# Side-chain changes in a minibinder against an ArsR-family regulator

The starting design is a helical minibinder of 84 residues that lays two helices against an ArsR-family DNA-binding transcriptional regulator from Micrococcales. All structures and binding effects described here are computed, not measured.

Target sequence: MSMDLVFAALADPTRRAIIDRLRSGDKSAGELAEPLPISRSAVSQHLKVLETAGLITRSKSAQQRIVALNVDALTEAAGWLQSAYDEWQQRFDNLDRILAEEVPTDPATTDPSTVE

Starting binder sequence: SGSEIWVTVLKVLLYQIVSELIDELIELIAEMKNRRDKREFLDRLRRIVHEAFQSPDITPERIHEIARELEELLPEVERRLREE

Co-folded model of the target and the binder:
Amino acid sequence: MSMDLVFAALADPTRRAIIDRLRSGDKSAGELAEPLPISRSAVSQHLKVLETAGLITRSKSAQQRIVALNVDALTEAAGWLQSAYDEWQQRFDNLDRILAEEVPTDPATTDPSTVE
Amino acid sequence: SGSEIWVTVLKVLLYQIVSELIDELIELIAEMKNRRDKREFLDRLRRIVHEAFQSPDITPERIHEIARELEELLPEVERRLREE
Repeated sequence: MSMDLVFAALADPTRRAIIDRLRSGDKSAGELAEPLPISRSAVSQHLKVLETAGLITRSKSAQQRIVALNVDALTEAAGWLQSAYDEWQQRFDNLDRILAEEVPTDPATTDPSTVE
Repeated sequence: SGSEIWVTVLKVLLYQIVSELIDELIELIAEMKNRRDKREFLDRLRRIVHEAFQSPDITPERIHEIARELEELLPEVERRLREE
């Protein structure tokens, strides 16, 4: 899965609306196109972008093309995001430690001879 | 569930903004000599990133606000460093 393709696919509000409708279950391409204020050809282009990014799958069931969310791909993306967040938190924690180590020590223990 | 999927979609969008800025912000904050400023900016960056990825209530409107906060943070850090 390419996160660059996922970002590009989700940047468009129509594609986000398609994803939103698929949350309630699989739908035919016709069902997805019906309420949208764009051509069937434009919807087909949006579905190709989503499929190329790995966010949906298409299959045939009887006489219809069925579109489904790729839940495994979305779960993989969520895990990837959690790993990125954890890495950033580790870097923040490292800065916190450095700031805490810069706090002056109590001079009473070093009164006559040293400065920290 | 469907709400978890939508949150994941929104967090994907935020990742692009955060990943483009985070390395430079961390490096600039680490370079600060003024401890109060460094603490201030680290706390602000940590809060923004936490809200972006750990909030259960993220919305498209909140995404816009978070993106603006991050994009404004960078020049503010740069300005404060120049004043050192």

Binder helix 1 runs from target R16, D20 and R23, across a hydrophobic surface around target F7, L10 and L81, to target W88 and R91. Helix 2 follows target Y85, F92, L95 and L99 and brings arginines up to target D93 and D96.

Each variant is made from the reference, the best design so far, and compared with it. Residues belong to the binder unless marked as the target's.

## Helix 1 and the flanks of the interface

V12Y+R39M leaves predicted affinity about the same. Y12 gives up target M3, V6 and L10, but reaches target W80 and L81 and hydrogen-bonds to target D4. M39 loses the salt bridge to target D96. Gains and losses may cancel, and the starting design remains the reference.

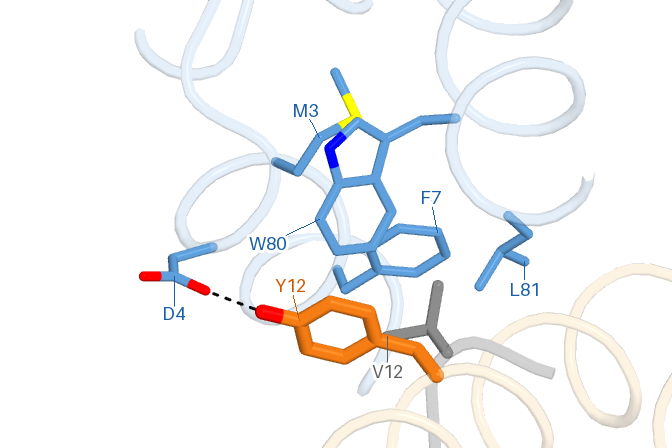
V12Y is shown with the old binder laid onto the new pose, the old side chain gray, the new one orange, and target M3, D4, F7, W80 and L81 blue. Only one of the repeated predictions is pictured each time, with dashes for its possible hydrogen bonds; a bond that most other predictions lack is treated as absent in the text.

L13G is neutral in the calculation and is not kept. Glycine loses the leucine's contact with target L10, which suggests that this contact contributes little.

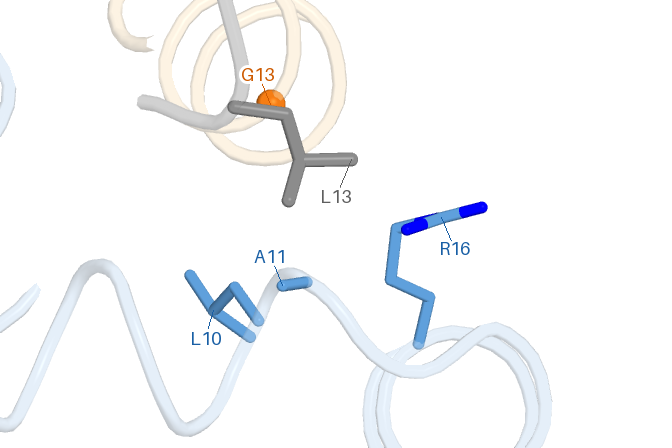
L13G is shown beside target L10, A11 and R16.

With I26V, the modelled interface is about as good as before, so the reference stands. Isoleucine rests against target R91 and F92, whereas the shorter valine only grazes target F92 and L95. A new contact between I29 and target L95 may compensate.

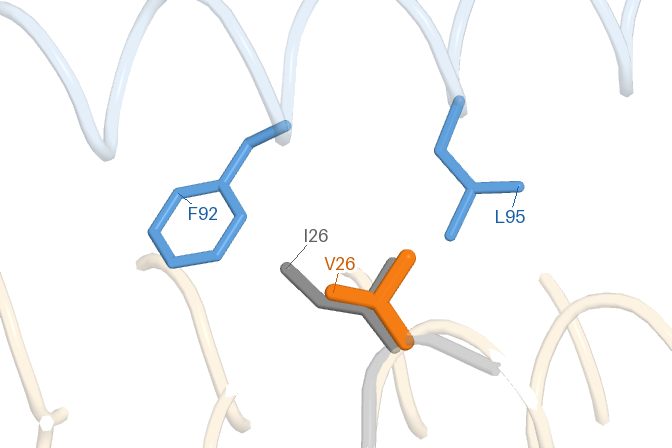
I26V is shown near target F92 and L95, with the old binder superimposed on the new pose.

Q54G is predicted to bind much more tightly and becomes the reference. In helix 2, glutamine lies against target Y85, which glycine hardly reaches, and elsewhere T8 gains target A77. Removing the side chain may let the helices settle better, but the contacts do not explain so large a gain.

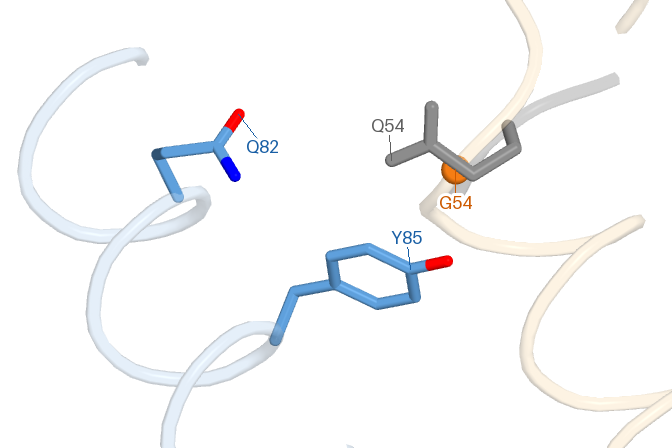
Q54G is shown with target Q82 and Y85.

V9E+V12L makes no appreciable difference to predicted affinity and is set aside. E9 stays against target R16 but leaves target L10, while L12 meets target F7, L10 and L81 just as valine does. W6 also loses target R16 and D20, so this region appears to tolerate some rearrangement.

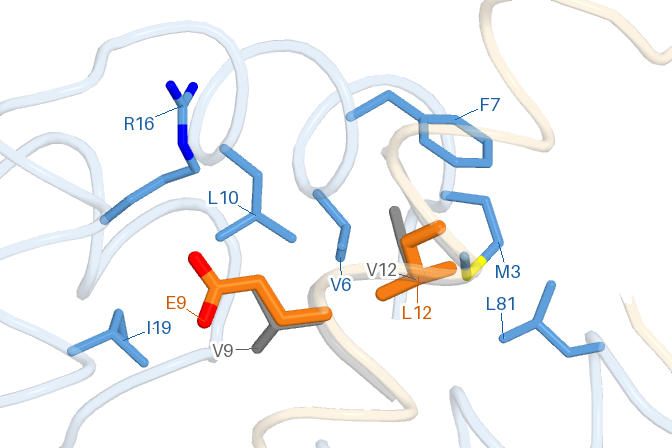
V9E+V12L is shown among target F7, L10, R16, I19 and L81.

## The aromatic cluster and the charged patches

Y15V is strongly disfavored by the calculation. From helix 1, tyrosine spans target F7, W80, L81, A84 and W88, of which valine retains only W80 and L81. A small branched side chain probably cannot fill this largely aromatic site.

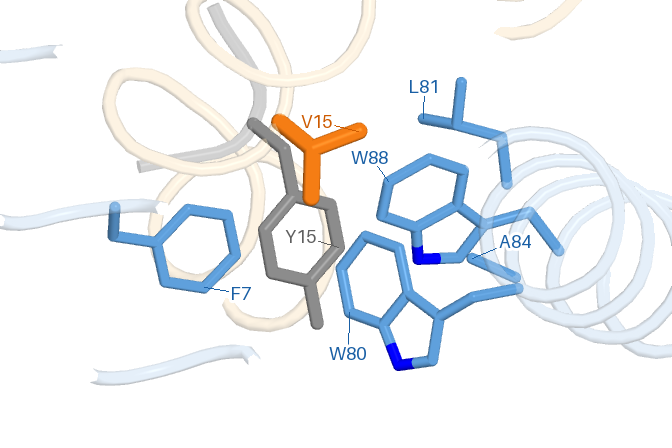
Y15V is shown with target F7, W80, L81, A84 and W88.

For S19L+L42Y, predicted affinity decreases sharply. L19 touches target W88, as serine does. Y42 keeps the leucine's partners, adds target L99, and hydrogen-bonds to target D96 and the backbone of target F92. However, I26 loses target R91 and F92. The added bulk may displace neighboring packing, although neither change is tested alone.

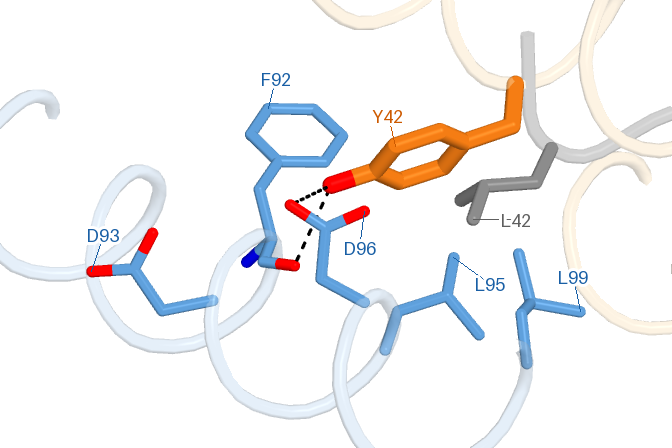
L42Y is shown with target F92, D93, L95, D96 and L99.

R39Q is predicted to bind more weakly. Glutamine preserves the helix 2 contact with target L99 but lacks the charge to pair with target D96. The salt bridge probably helps, though its loss in V12Y+R39M carries no net cost, perhaps because Y12 offsets it.

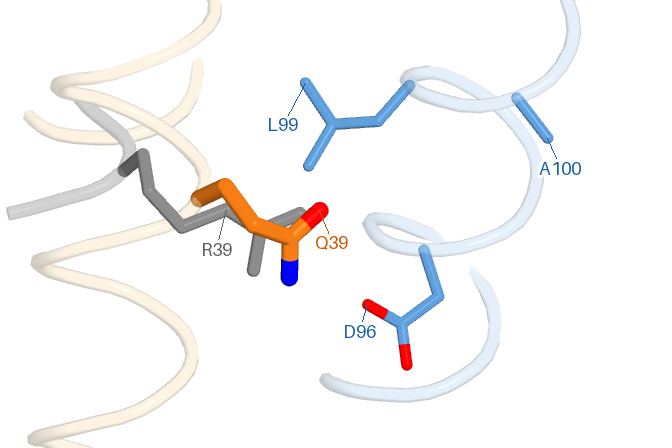
R39Q is shown beside target D96, L99 and A100.

With W6D+A30R, the modelled interface deteriorates greatly. Tryptophan covers target R16, D20 and R23, whereas aspartate forms a salt bridge with target R23 but sits near the like charge of target D20. At the other end of helix 1, R30 makes fuller contact with target L95 than alanine does. Lost coverage and repulsion are plausible causes, but A30R may share responsibility.

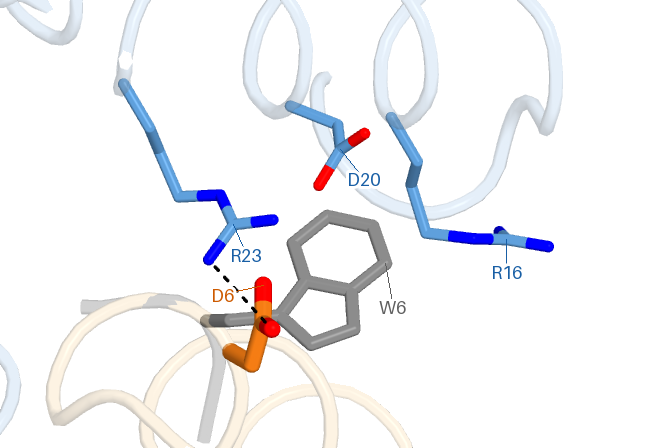
W6D is shown with target R16, D20 and R23.

Y15F+P60E is favored by the calculation, and both changes join Q54G in the reference. F15 keeps all the tyrosine's partners, and this nonpolar site may prefer a ring without a hydroxyl. In helix 3, proline has no lasting contact, while E60 brushes target R16 and could add a weak attraction. The two contributions cannot be separated.

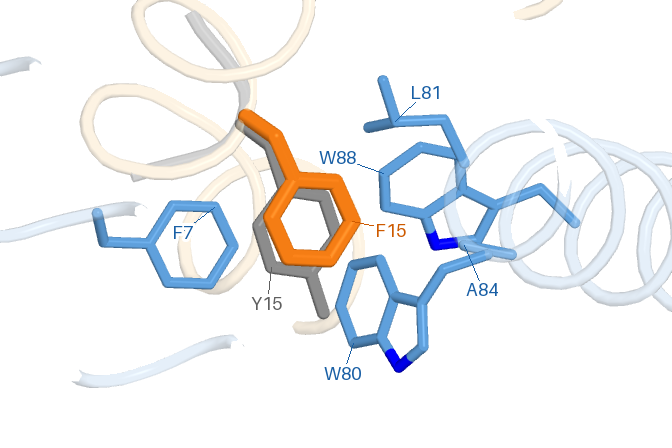
Y15F is shown among target F7, W80, L81, A84 and W88.

V9I+E27F decreases predicted affinity. I9 trades target L10 and R16 for target I19. F27 forfeits the glutamate's salt bridge with target R91 and finds no stable partner. Either loss along helix 1 could account for the result.

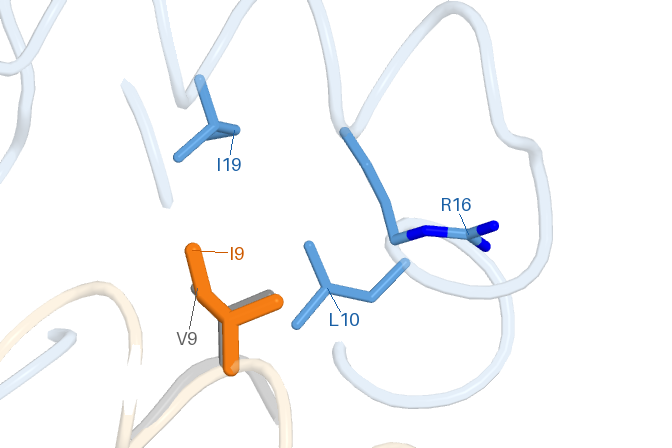
V9I is shown with target L10, R16 and I19.

F15Y+K38L is predicted to bind far more weakly. The restored tyrosine meets the same residues as phenylalanine, while L38 stays against target L99 but loses the lysine's salt bridge to target E102. The result fits a preference for phenylalanine at 15, a useful charge at 38, or both.

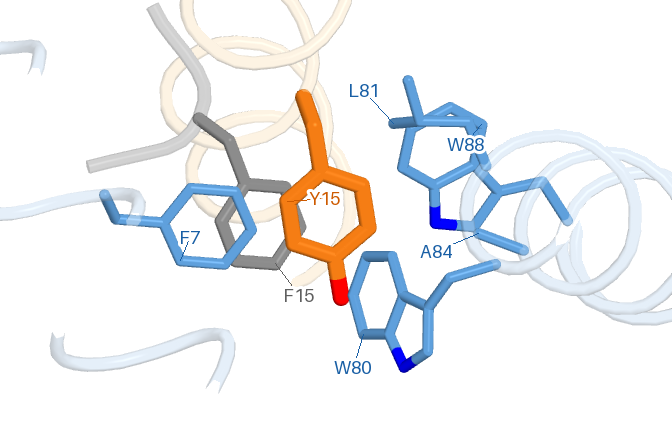
F15Y is shown against target F7, W80, L81, A84 and W88.

## Hydrophobic packing along helices 1 and 2

W6M+V12I leaves predicted affinity essentially level and is not carried forward. M6 still covers target D20 and R23, though not target R16, and I12 adds target V6 to the valine's contacts. Both positions seem to accept other hydrophobic side chains.

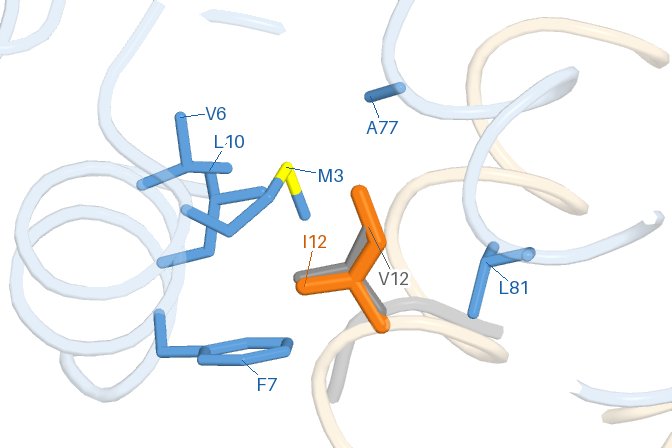
V12I is shown among target M3, V6, F7, L10, A77 and L81.

Under I22M+I26V, the modelled interface deteriorates markedly. M22 keeps target W88 and adds target F92, but V26 withdraws from both, and D23 loses its hydrogen bond to target W88. Because I26V alone is neutral in the starting design, the methionine or the combination is the likelier cause, although the reference has since changed.

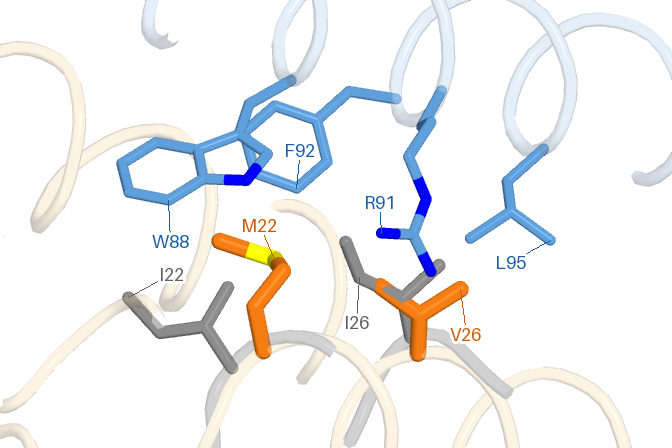
I22M+I26V is shown with target W88, R91, F92 and L95.

L13A+F53S brings a large decrease in predicted affinity. A13 maintains the contact with target R16. S53 remains beside target Y85 but loses the ring's contact with target W88, and the hydrogen bond from H50 to target Y85 disappears. Given the earlier tolerance of L13G, removal of the F53 ring probably matters more.

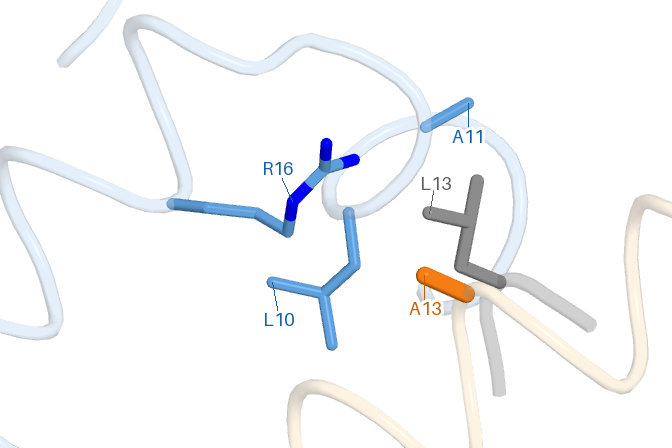
L13A is shown near target L10, A11 and R16.

F15L+R35K is heavily disfavored by the calculation. Leucine no longer reaches target W80 or A84, while lysine moves the hydrogen bond at position 35 from the backbone of target L99 to that of target E102. An underfilled aromatic site would agree with Y15V, though R35K may also contribute.

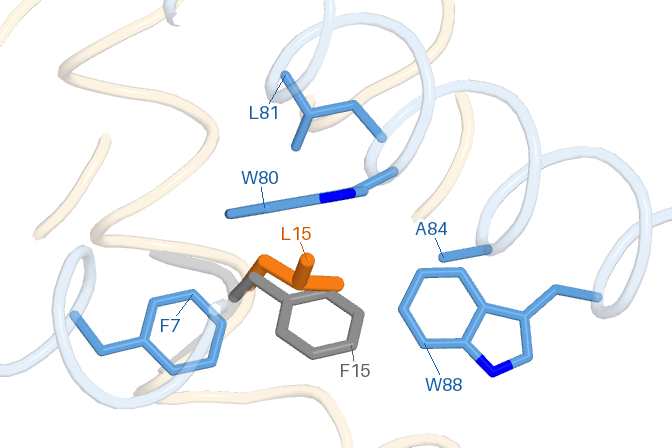
F15L is shown with target F7, W80, L81, A84 and W88.

L42V+R46V is predicted to bind about as tightly as the reference, which stays in place. V42 retains only target L95. V46 still touches target F92 but loses the hydrogen bond to its backbone and the salt bridges to target D93 and D96. The contacts do not explain why these losses cost so little.

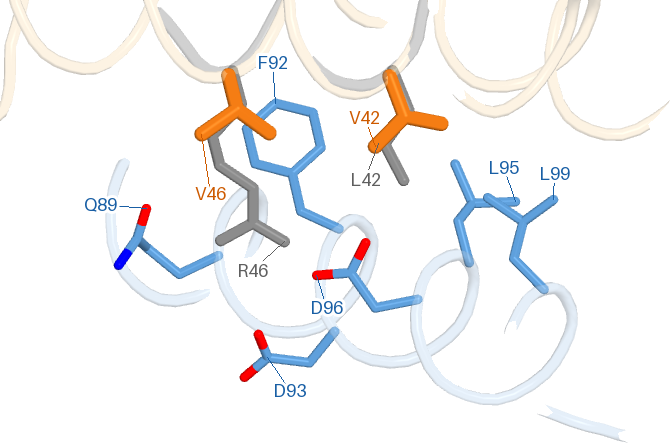
L42V+R46V is shown with target Q89, F92, D93, L95, D96 and L99.

## The complete interface

The best design overall carries Y15F+Q54G+P60E. Its interface is modelled with confidence, and it is predicted to bind much more tightly than the starting design.

Final binder sequence: SGSEIWVTVLKVLLFQIVSELIDELIELIAEMKNRRDKREFLDRLRRIVHEAFGSPDITEERIHEIARELEELLPEVERRLREE

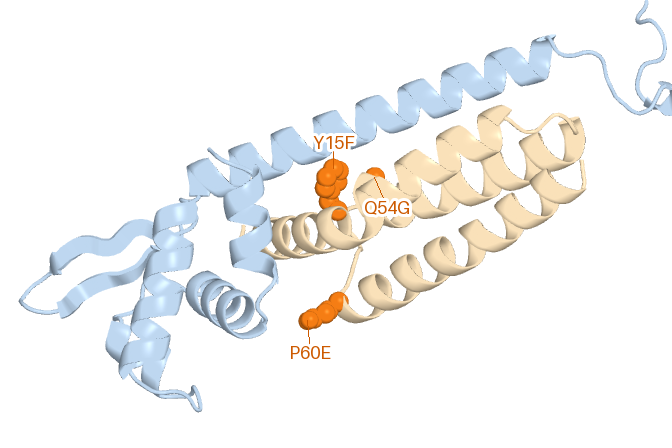
The final complex is shown with the target pale blue, the binder pale orange, and the changes Y15F, Q54G and P60E as orange spheres.

The predictions favor an aromatic ring at binder position 15, possibly phenylalanine over tyrosine, to span target F7, W80, L81, A84 and W88. They also favor glycine over glutamine at 54, beside target Y85. Paired changes give less direct support for a ring at 53 against target Y85 and W88, isoleucines at 22 and 26 near target W88, and a sizable hydrophobic residue at 6 over target D20 and R23.

Around this core, the calculation prefers arginine to glutamine at 39, opposite target D96. E27, K38 and E60 may help by complementing target R91, E102 and R16, respectively. Positions 12 and 13 are permissive, and L42 and R46 can shrink together to valine, so not every salt bridge is needed. The predictions argue against a smaller aliphatic residue at 15 and, more tentatively, against serine at 53, an acid at 6 next to target D20, and added bulk at 19 and 42 together.